Swapping side chains on a minibinder for a TlpA family reductase

The binder covers a patch of tryptophan, proline and methionine side chains, bordered by exposed backbone and acidic residues, on a TlpA family protein disulfide reductase from an Elusimicrobiota bacterium. All structures and binding outcomes here come from computation, and none is measured.

Target sequence: MKSFPVRRPLSLLTVLLGTALWTACGSNSNGRPAEAPSRRAERAVPSGDENRAPGFSLLDTQGKTVALADFKGQVVFIDFWATWCPPCRMSMPLVEKLHAAYQGKPVQVLGLNLDEDPDDVRKFVAKKQTPYPVLLAGNSDISSAYGVGGIPHFVLIDQEGRVAGVWPGFASGMDKEWRAAIDKLLGV

Starting binder, 87 residues: MSEREKKRKEAEKEFRKFLEYLKEFLEENEDREDVKELIENGPDEVRARYSRRGSDGKSYTIEMNAKLDDNDDEIRIKFYARKYKIR

The two are predicted to dock like this:
């Protein structure tokens, strides 16, 4: 009787779940919470001249050059994202609502996309009909200049070009925080 | 229910949504030669890793994370992703 059926493969998902269930080795004191400081520190902005937002001049998905300096006098909200980023897709409807909420006001929403292939971005934006400008940042050093580690990453820039807020990652309720910060800058 | 318990329950609901999304994402990519890992570090943190080939011909690892951000003032789940280039 031929009896060596080799089971291919043990699902990585099954193995991982099984491992997680057996690791009851006391408290998880080894696990560090995120190195991130308190929630308030995530919104902190450097004071004075050291909080000037890094400049950029990038092509949008239609080949138009867009620079941060074009928006002097306006509040700028930046969403750093990529097409390969599932959490970015979770936050995108909220950024679209933010854009809609401030139409006609001196507030500009920009998506700075980190994909290296512009065609992937153009296809995505066309399919989604993204209502605000998407800039091609994937072959630049702009994300590192803004201190972007993981995405999505959100930055608020005031009317004078200074960083007024930073939100690493996405969490529920951030859209209310974005609106409150924008309204404060507008004086409302 | 206390304000903290209410925030915790909301964060757990979002965590379950992310897990469902992540499971669908992993199932959609199951036939690839990618390495897929799902690492649960207790009830409050999950990572998923997979590799895929970029348009430049290089392999990349994408790491997706959901983690409870619990401090004196707030409880919420944070979501983010990173891409690592591996030749």

The binder's first helix rests F18, Y21 and F25 against the target's P86 and M90. In its fourth strand, F79 and A81 cover target P87 and form backbone hydrogen bonds with target F170 and I151. Every swap is made in the binder, and each variant is compared with the running best, initially this design.

What happens with A66->P/Y84->R, in the third and fourth strands?

Result: Predicted affinity is lower. Neither original residue has a steady target contact, and the variant cannot be placed reliably, so contacts offer no explanation. Proline lacks a backbone NH and may disturb the binder's sheet. The starting design stays the running best.

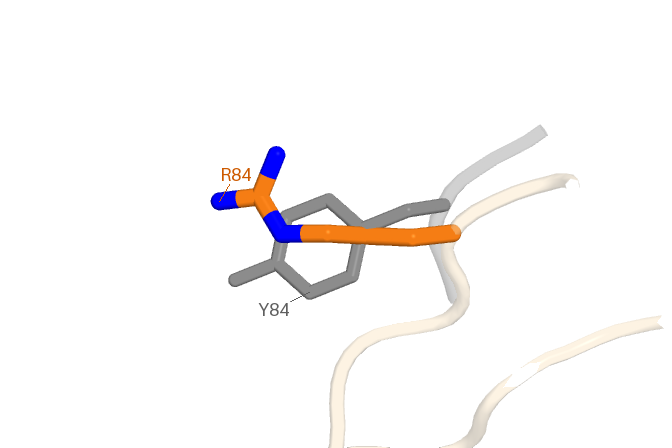
Y84->R, with the old side chain gray and the new one orange; target residues, blue in other close-ups, are too distant to appear. The close-ups each come from a single predicted structure, whose polar contacts are dashed; the discussion ignores those that don't recur across predictions.

How does R76->N/R82->K fare in the fourth strand?

Result: A predicted loss. R76 lies against target A171 and forms a salt bridge with target E177, while R82 covers target G149 and G150. The variant's placement is uncertain, but neutral asparagine cannot keep that bridge, which may contribute.

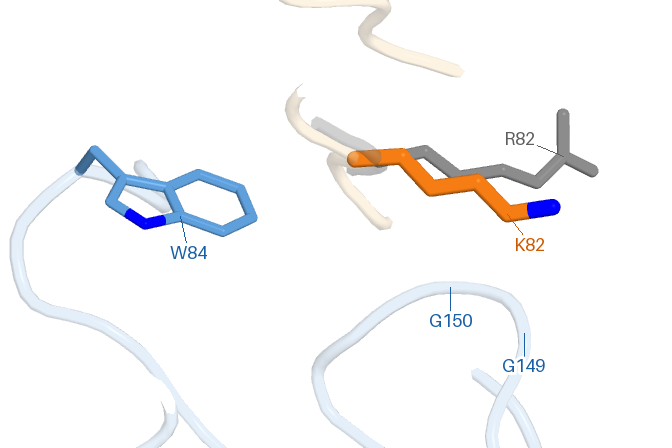
R82->K beside target W84, G149 and G150.

What about aromatic rings in that strand, with I77->Y/A81->F?

Result: The variant is predicted to bind more weakly. I77 only grazes the target, whereas A81 sits against target P87 and bonds to the backbone of target I151. No dependable arrangement emerges; a ring added to alanine's methyl group might force the backbones apart.

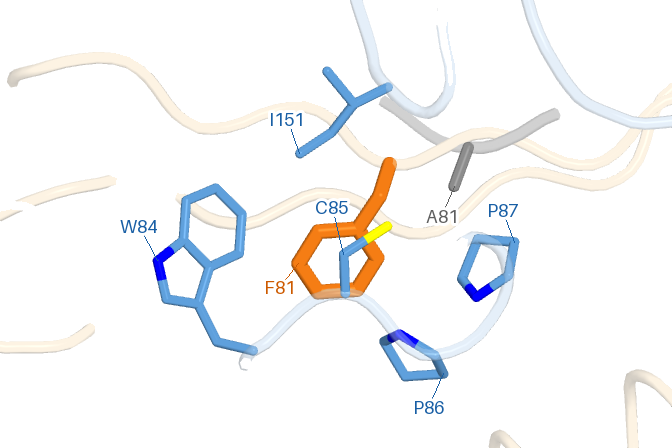
A81->F among target W84, C85, P86, P87 and I151.

What does E14->M/D69->N do?

Result: Predicted affinity is far lower. E14, in the first helix, hydrogen-bonds to target S172, and third-strand D69 has no steady target partner. Methionine is a poor substitute in such a bond, though the unresolved complex leaves either swap a possible cause.

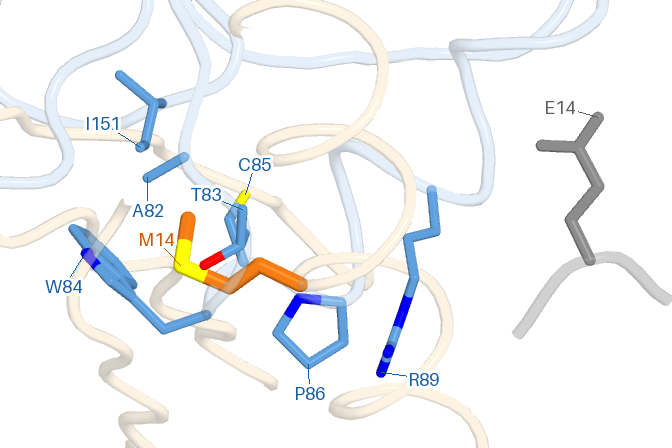
E14->M with target W84, C85, P86 and R89.

How does E40->K/Y60->L compare?

Result: Predicted binding weakens. First-strand E40 makes no consistent target contact, but third-strand Y60 hydrogen-bonds to target E116. The new contacts are uncertain, although leucine has no hydroxyl to offer that acidic partner.

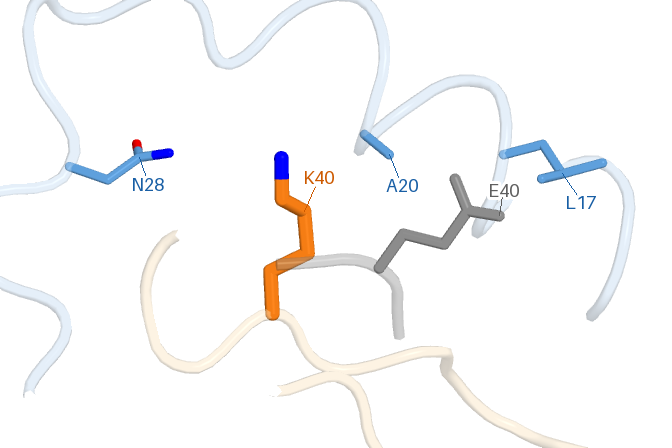
E40->K with target L17, A20 and N28.

What follows from F79->W/R82->F?

Result: There is a predicted loss, with no clear binding position. F79 fits against target P87, M90 and F170, where tryptophan may be too bulky. Replacing the flexible R82 over target G149 and G150 could also matter.

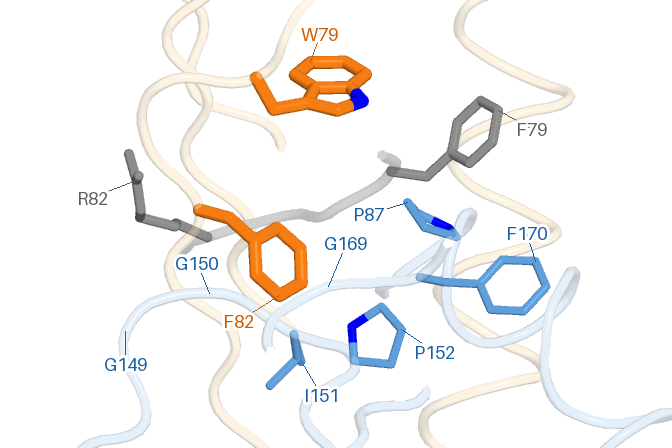
F79->W/R82->F near target P87, G149, G150 and F170.

And K83->F/K85->R, near the end of the fourth strand?

Result: Predicted affinity drops. K83 leans on target W84, and K85 pairs with the charge of target E116. Phenylalanine and arginine could in principle fill those roles, but the modelled complex is too uncertain to show what changes.

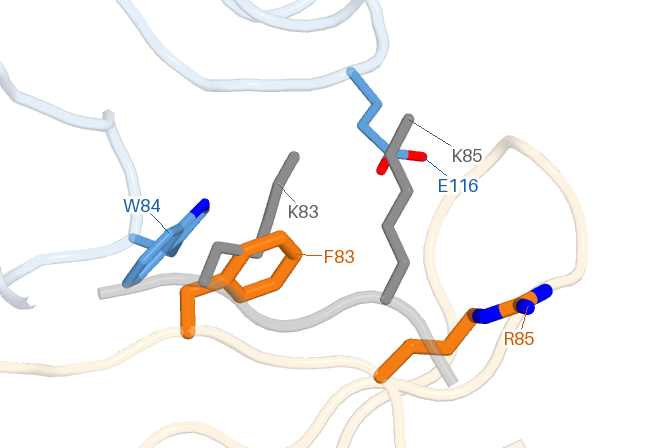
K83->F/K85->R beside target W84 and E116.

What is the effect of E14->L/R76->Q?

Result: Weaker binding is predicted. Leucine cannot reproduce E14's hydrogen bond to target S172, and glutamine lacks R76's charge for target E177. Losing these polar links is a plausible cause, though the variant has no trustworthy placement.

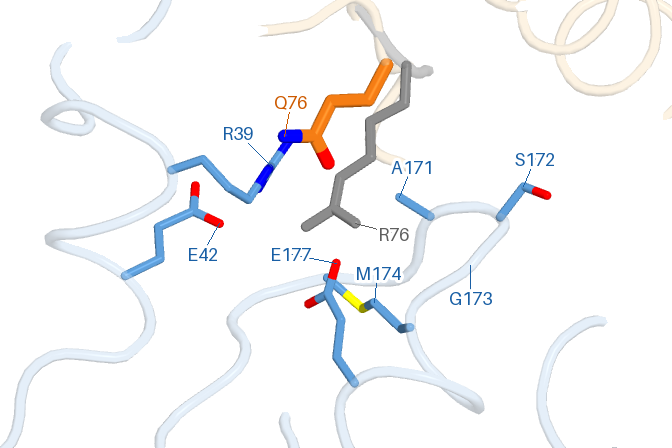
R76->Q near target A171, S172 and E177.

How does K67->A/F79->W turn out?

Result: Another predicted loss. Third-strand K67 has no regular target partner, while F79 lies at the centre of the interface, against target P87, M90 and F170. The variant's position cannot be pinned down. Tryptophan at 79 now accompanies a loss with two different companion swaps, which suggests, without proving, that its double ring fits poorly.

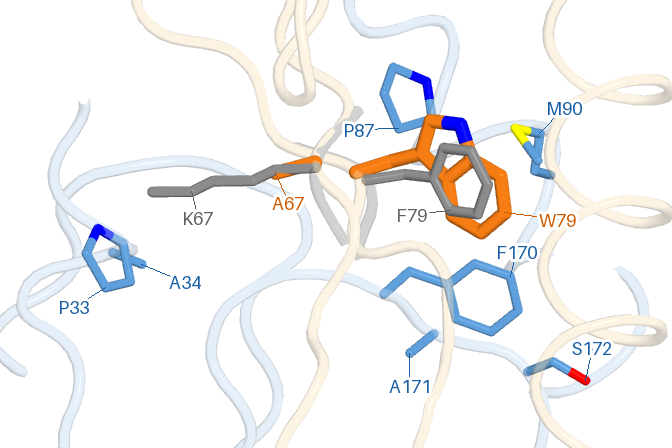
K67->A/F79->W with target P33, A34, P87, M90 and F170.

What comes of F25->Y/S55->Q/R76->I?

Result: Predicted affinity is lower, and the new geometry is unclear. Beforehand, helix residue F25 touches target P86, loop residue S55 hydrogen-bonds to target D117, and R76 pairs with target E177. Every replacement of R76 so far removes its charge and accompanies a loss, but none is tested alone. The starting design is still the running best.

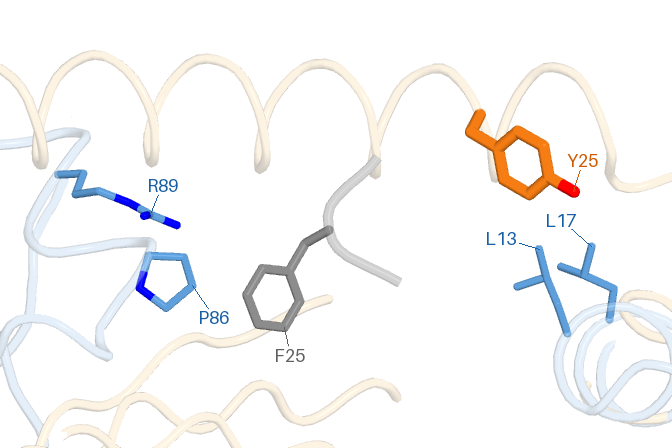
F25->Y with target L13, L17, P86 and R89.

What happens with K36->I/Y80->E/K83->R, in the first and fourth strands?

Result: Predicted affinity is higher, and this variant becomes the running best. R83 keeps lysine's contact with target W84 and adds a salt bridge to target E116; arginine's flat, charged tip is well suited to a spot between an aromatic ring and an acid. Y80 only brushes the target, whereas E80 settles against target G150. Position 36 has no steady contact before or after. The binder also shifts, and its Y50 gains a hydrogen bond to the backbone of target W84. The fourth-strand contacts may explain the gain, but no single swap can be credited.

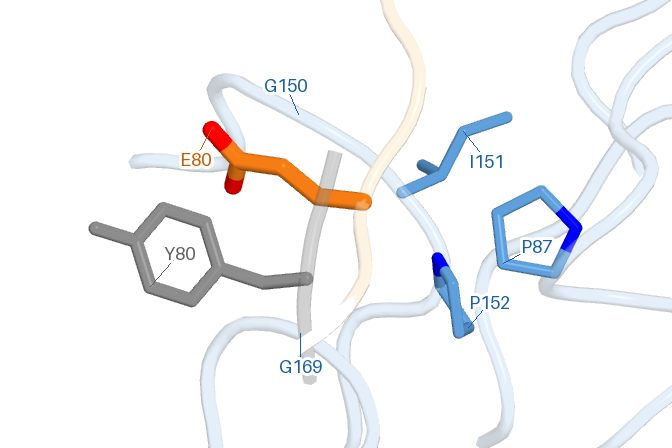
Y80->E near target P87, G150, I151, P152 and G169.

How does D69->F/A81->R fare?

Result: The variant is predicted to bind far more weakly and is set aside. D69 has no lasting target contact, while A81 nestles against target C85 and P87 and bonds to the backbone of target I151. No reliable complex is found. As with phenylalanine earlier, a large side chain at 81 may not fit where the backbones meet. Both variants that replace D69 show large predicted losses, however, so that position may matter too.

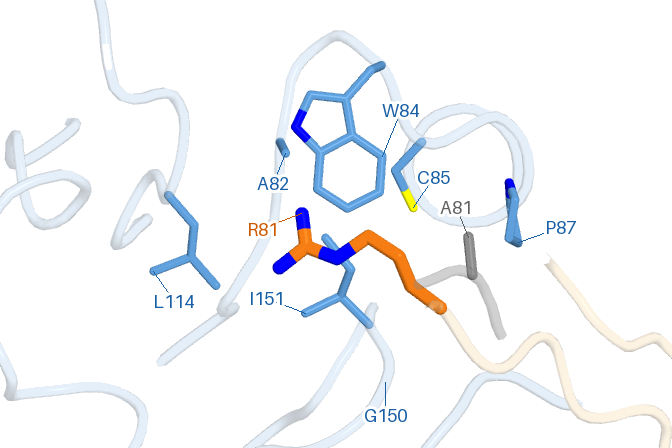
A81->R among target W84, C85, P87, G150 and I151.

What about R8->Q/D70->S/N71->L, in the first helix and third strand?

Result: Predicted affinity is essentially unchanged, and the swaps are not kept. None of the three original residues touches the target consistently, and of the replacements only L71 does, meeting target R39. As the binder shifts, its F15 and V46 reach target L17 and its K78 reaches target G169. Meanwhile its L22, F25 and F79 lose their packing against target P86, R89 and F170, respectively. These changes may roughly cancel.

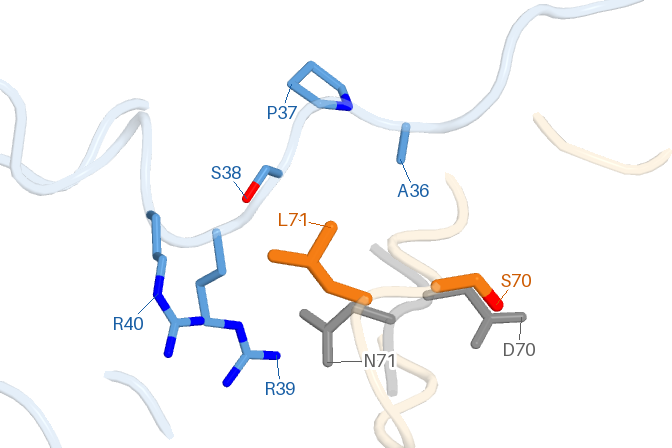
D70->S/N71->L beside target P37, S38, R39 and R40.

What does I39->F/E63->D do in the first and third strands?

Result: A large predicted gain makes this the running best. Neither position has a steady target contact before or after the swap. The binder moves, bringing its K78 against target G169, while its L22 leaves target P86, F25 leaves target R89, and Y50 gives up its bond to target W84. These contacts do not account for so large a gain. An indirect effect on the shape of the binder's sheet is one possibility.

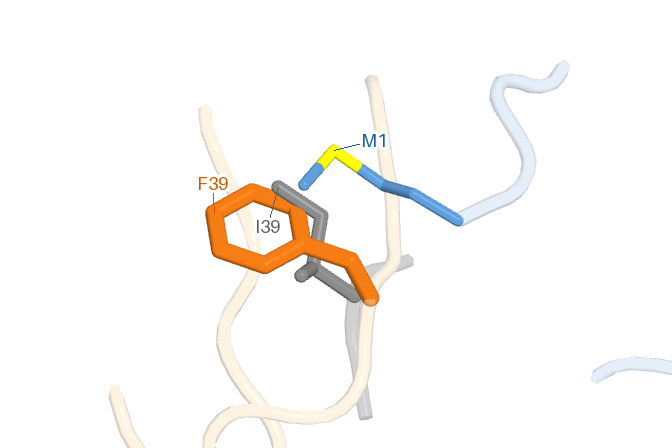
I39->F with target M1.

How does L22->I/R83->I compare?

Result: Predicted affinity falls sharply, so the running best stands. L22, in the first helix, only skims target P86, while R83 lies against target W84. The variant's contacts cannot be read with confidence. Short, branched isoleucine may cover the tryptophan less well than lysine or arginine, and, like the earlier phenylalanine, it removes the positive charge at 83. Branching close to the backbone could also unsettle the helix at 22.

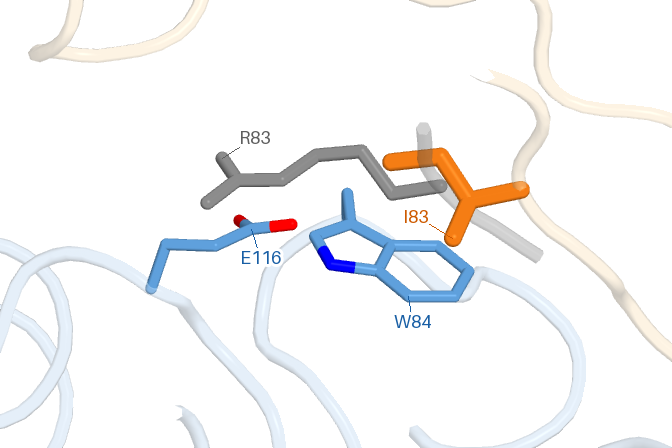
R83->I beside target W84 and E116.

What follows from E12->M/E40->Q, in the first helix and first strand?

Result: The variant is predicted to bind more tightly and takes over as the running best. Both E12 and M12 touch target W22, but nonpolar methionine is probably a better match for that ring. E40 hardly reaches target A20, whereas Q40 forms a backbone-to-backbone hydrogen bond with target K2. That bond does not use the side chain, so any help from glutamine is likely indirect. The binder also repositions, adding contacts from its Y21 to target P86 and from its E30 and D34 to target R8. The share owed to each swap is unknown.

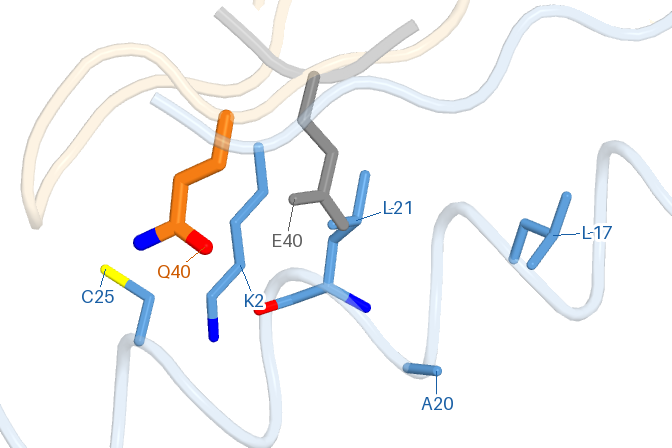
E40->Q with target K2, L17, A20, L21 and C25.

And R16->E/I77->L, in the first helix and fourth strand?

Result: Predicted affinity is lower, and neither swap is carried forward. Position 16 has no steady target partner with either charge, and L77 rests on target W22 just as I77 does. The differences appear elsewhere: binder E14, Y21 and F79 lose their packing against target M90, P86 and F170, respectively. This suggests a loosening of the central interface, though the contacts at the swapped positions do not reveal why.

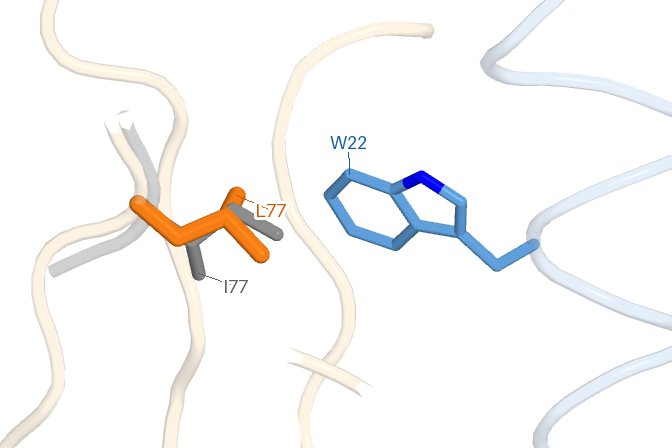
I77->L beside target W22.

What comes of D34->E/N41->I/F79->Y?

Result: A large predicted loss leaves the running best in place. Loop residue D34 forms a salt bridge with target R8, which the longer E34 fails to keep despite having the same charge. First-strand N41 grazes target M1, and I41 has no consistent contact. Y79 retains phenylalanine's contacts with target P87, M90 and F170, including the backbone bond, although its hydroxyl may be unwelcome in such nonpolar surroundings. The binder shifts and finds some new contacts, but its E14 stops packing against target M90 and S172, and its Y21 against target R89. The broken salt bridge and this shift may both contribute.

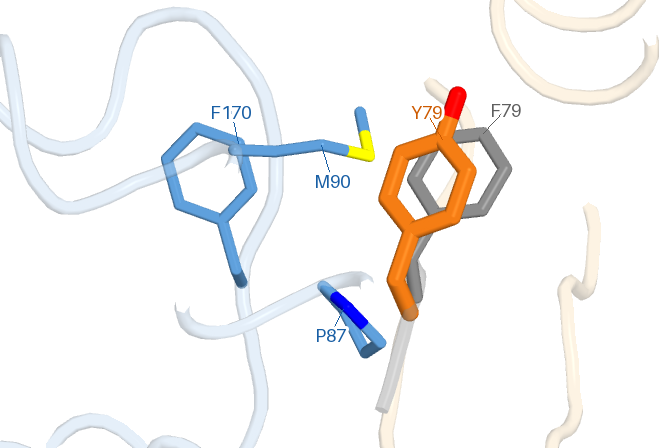
F79->Y against target P87, M90 and F170.

The overall best design carries E12->M/K36->I/I39->F/E40->Q/E63->D/Y80->E/K83->R. Its predicted affinity is far higher than that of the starting design, and its interface is modelled with confidence.

Final binder: MSEREKKRKEAMKEFRKFLEYLKEFLEENEDREDVIELFQNGPDEVRARYSRRGSDGKSYTIDMNAKLDDNDDEIRIKFEARRYKIR

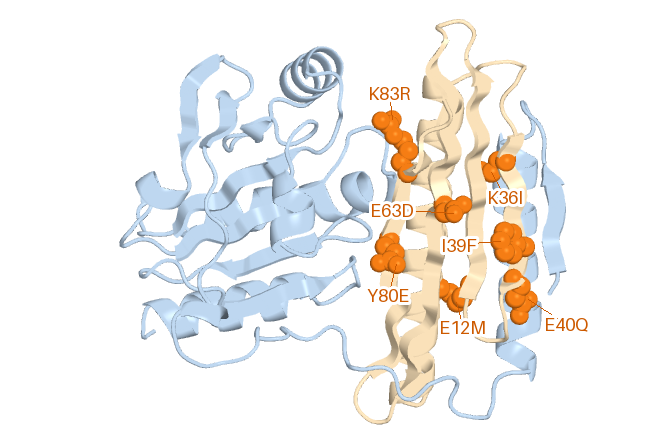
The final complex, with the target pale blue, the binder pale orange and side chains that differ from the start as orange spheres.

What does this target want from a binder?

The predictions favor a strand that bonds to the target backbone at I151 and F170, with phenylalanine at binder position 79 and a small alanine at 81 covering target P87. Beside it, the binder's aromatic F18, Y21 and F25 cover the patch formed by target W84, P86, P87 and M90. Long, positively charged side chains suit the border: binder R76 pairs with target E177, R82 lies over target G149 and G150, R83 rests on target W84, and K58 pairs with target D117 and D120.

The best model also engages the start of the target chain. Binder positions 36, 38 and 40 pair backbones with target V6, F4 and K2. The binder's nonpolar M12, F15, V46, L68 and I77 gather around target W22, and its acidic E30 and D34 meet target R8.

The predictions argue against enlarging binder positions 79 or 81, removing the positive charge at 76 or 83, making 14 nonpolar, or replacing the aspartate at 34 or 69. Each of these cautions is an inference from variants with several swaps. Positions without a steady target contact deserve attention too, since the largest predicted gain comes from swapping two of them, 39 and 63.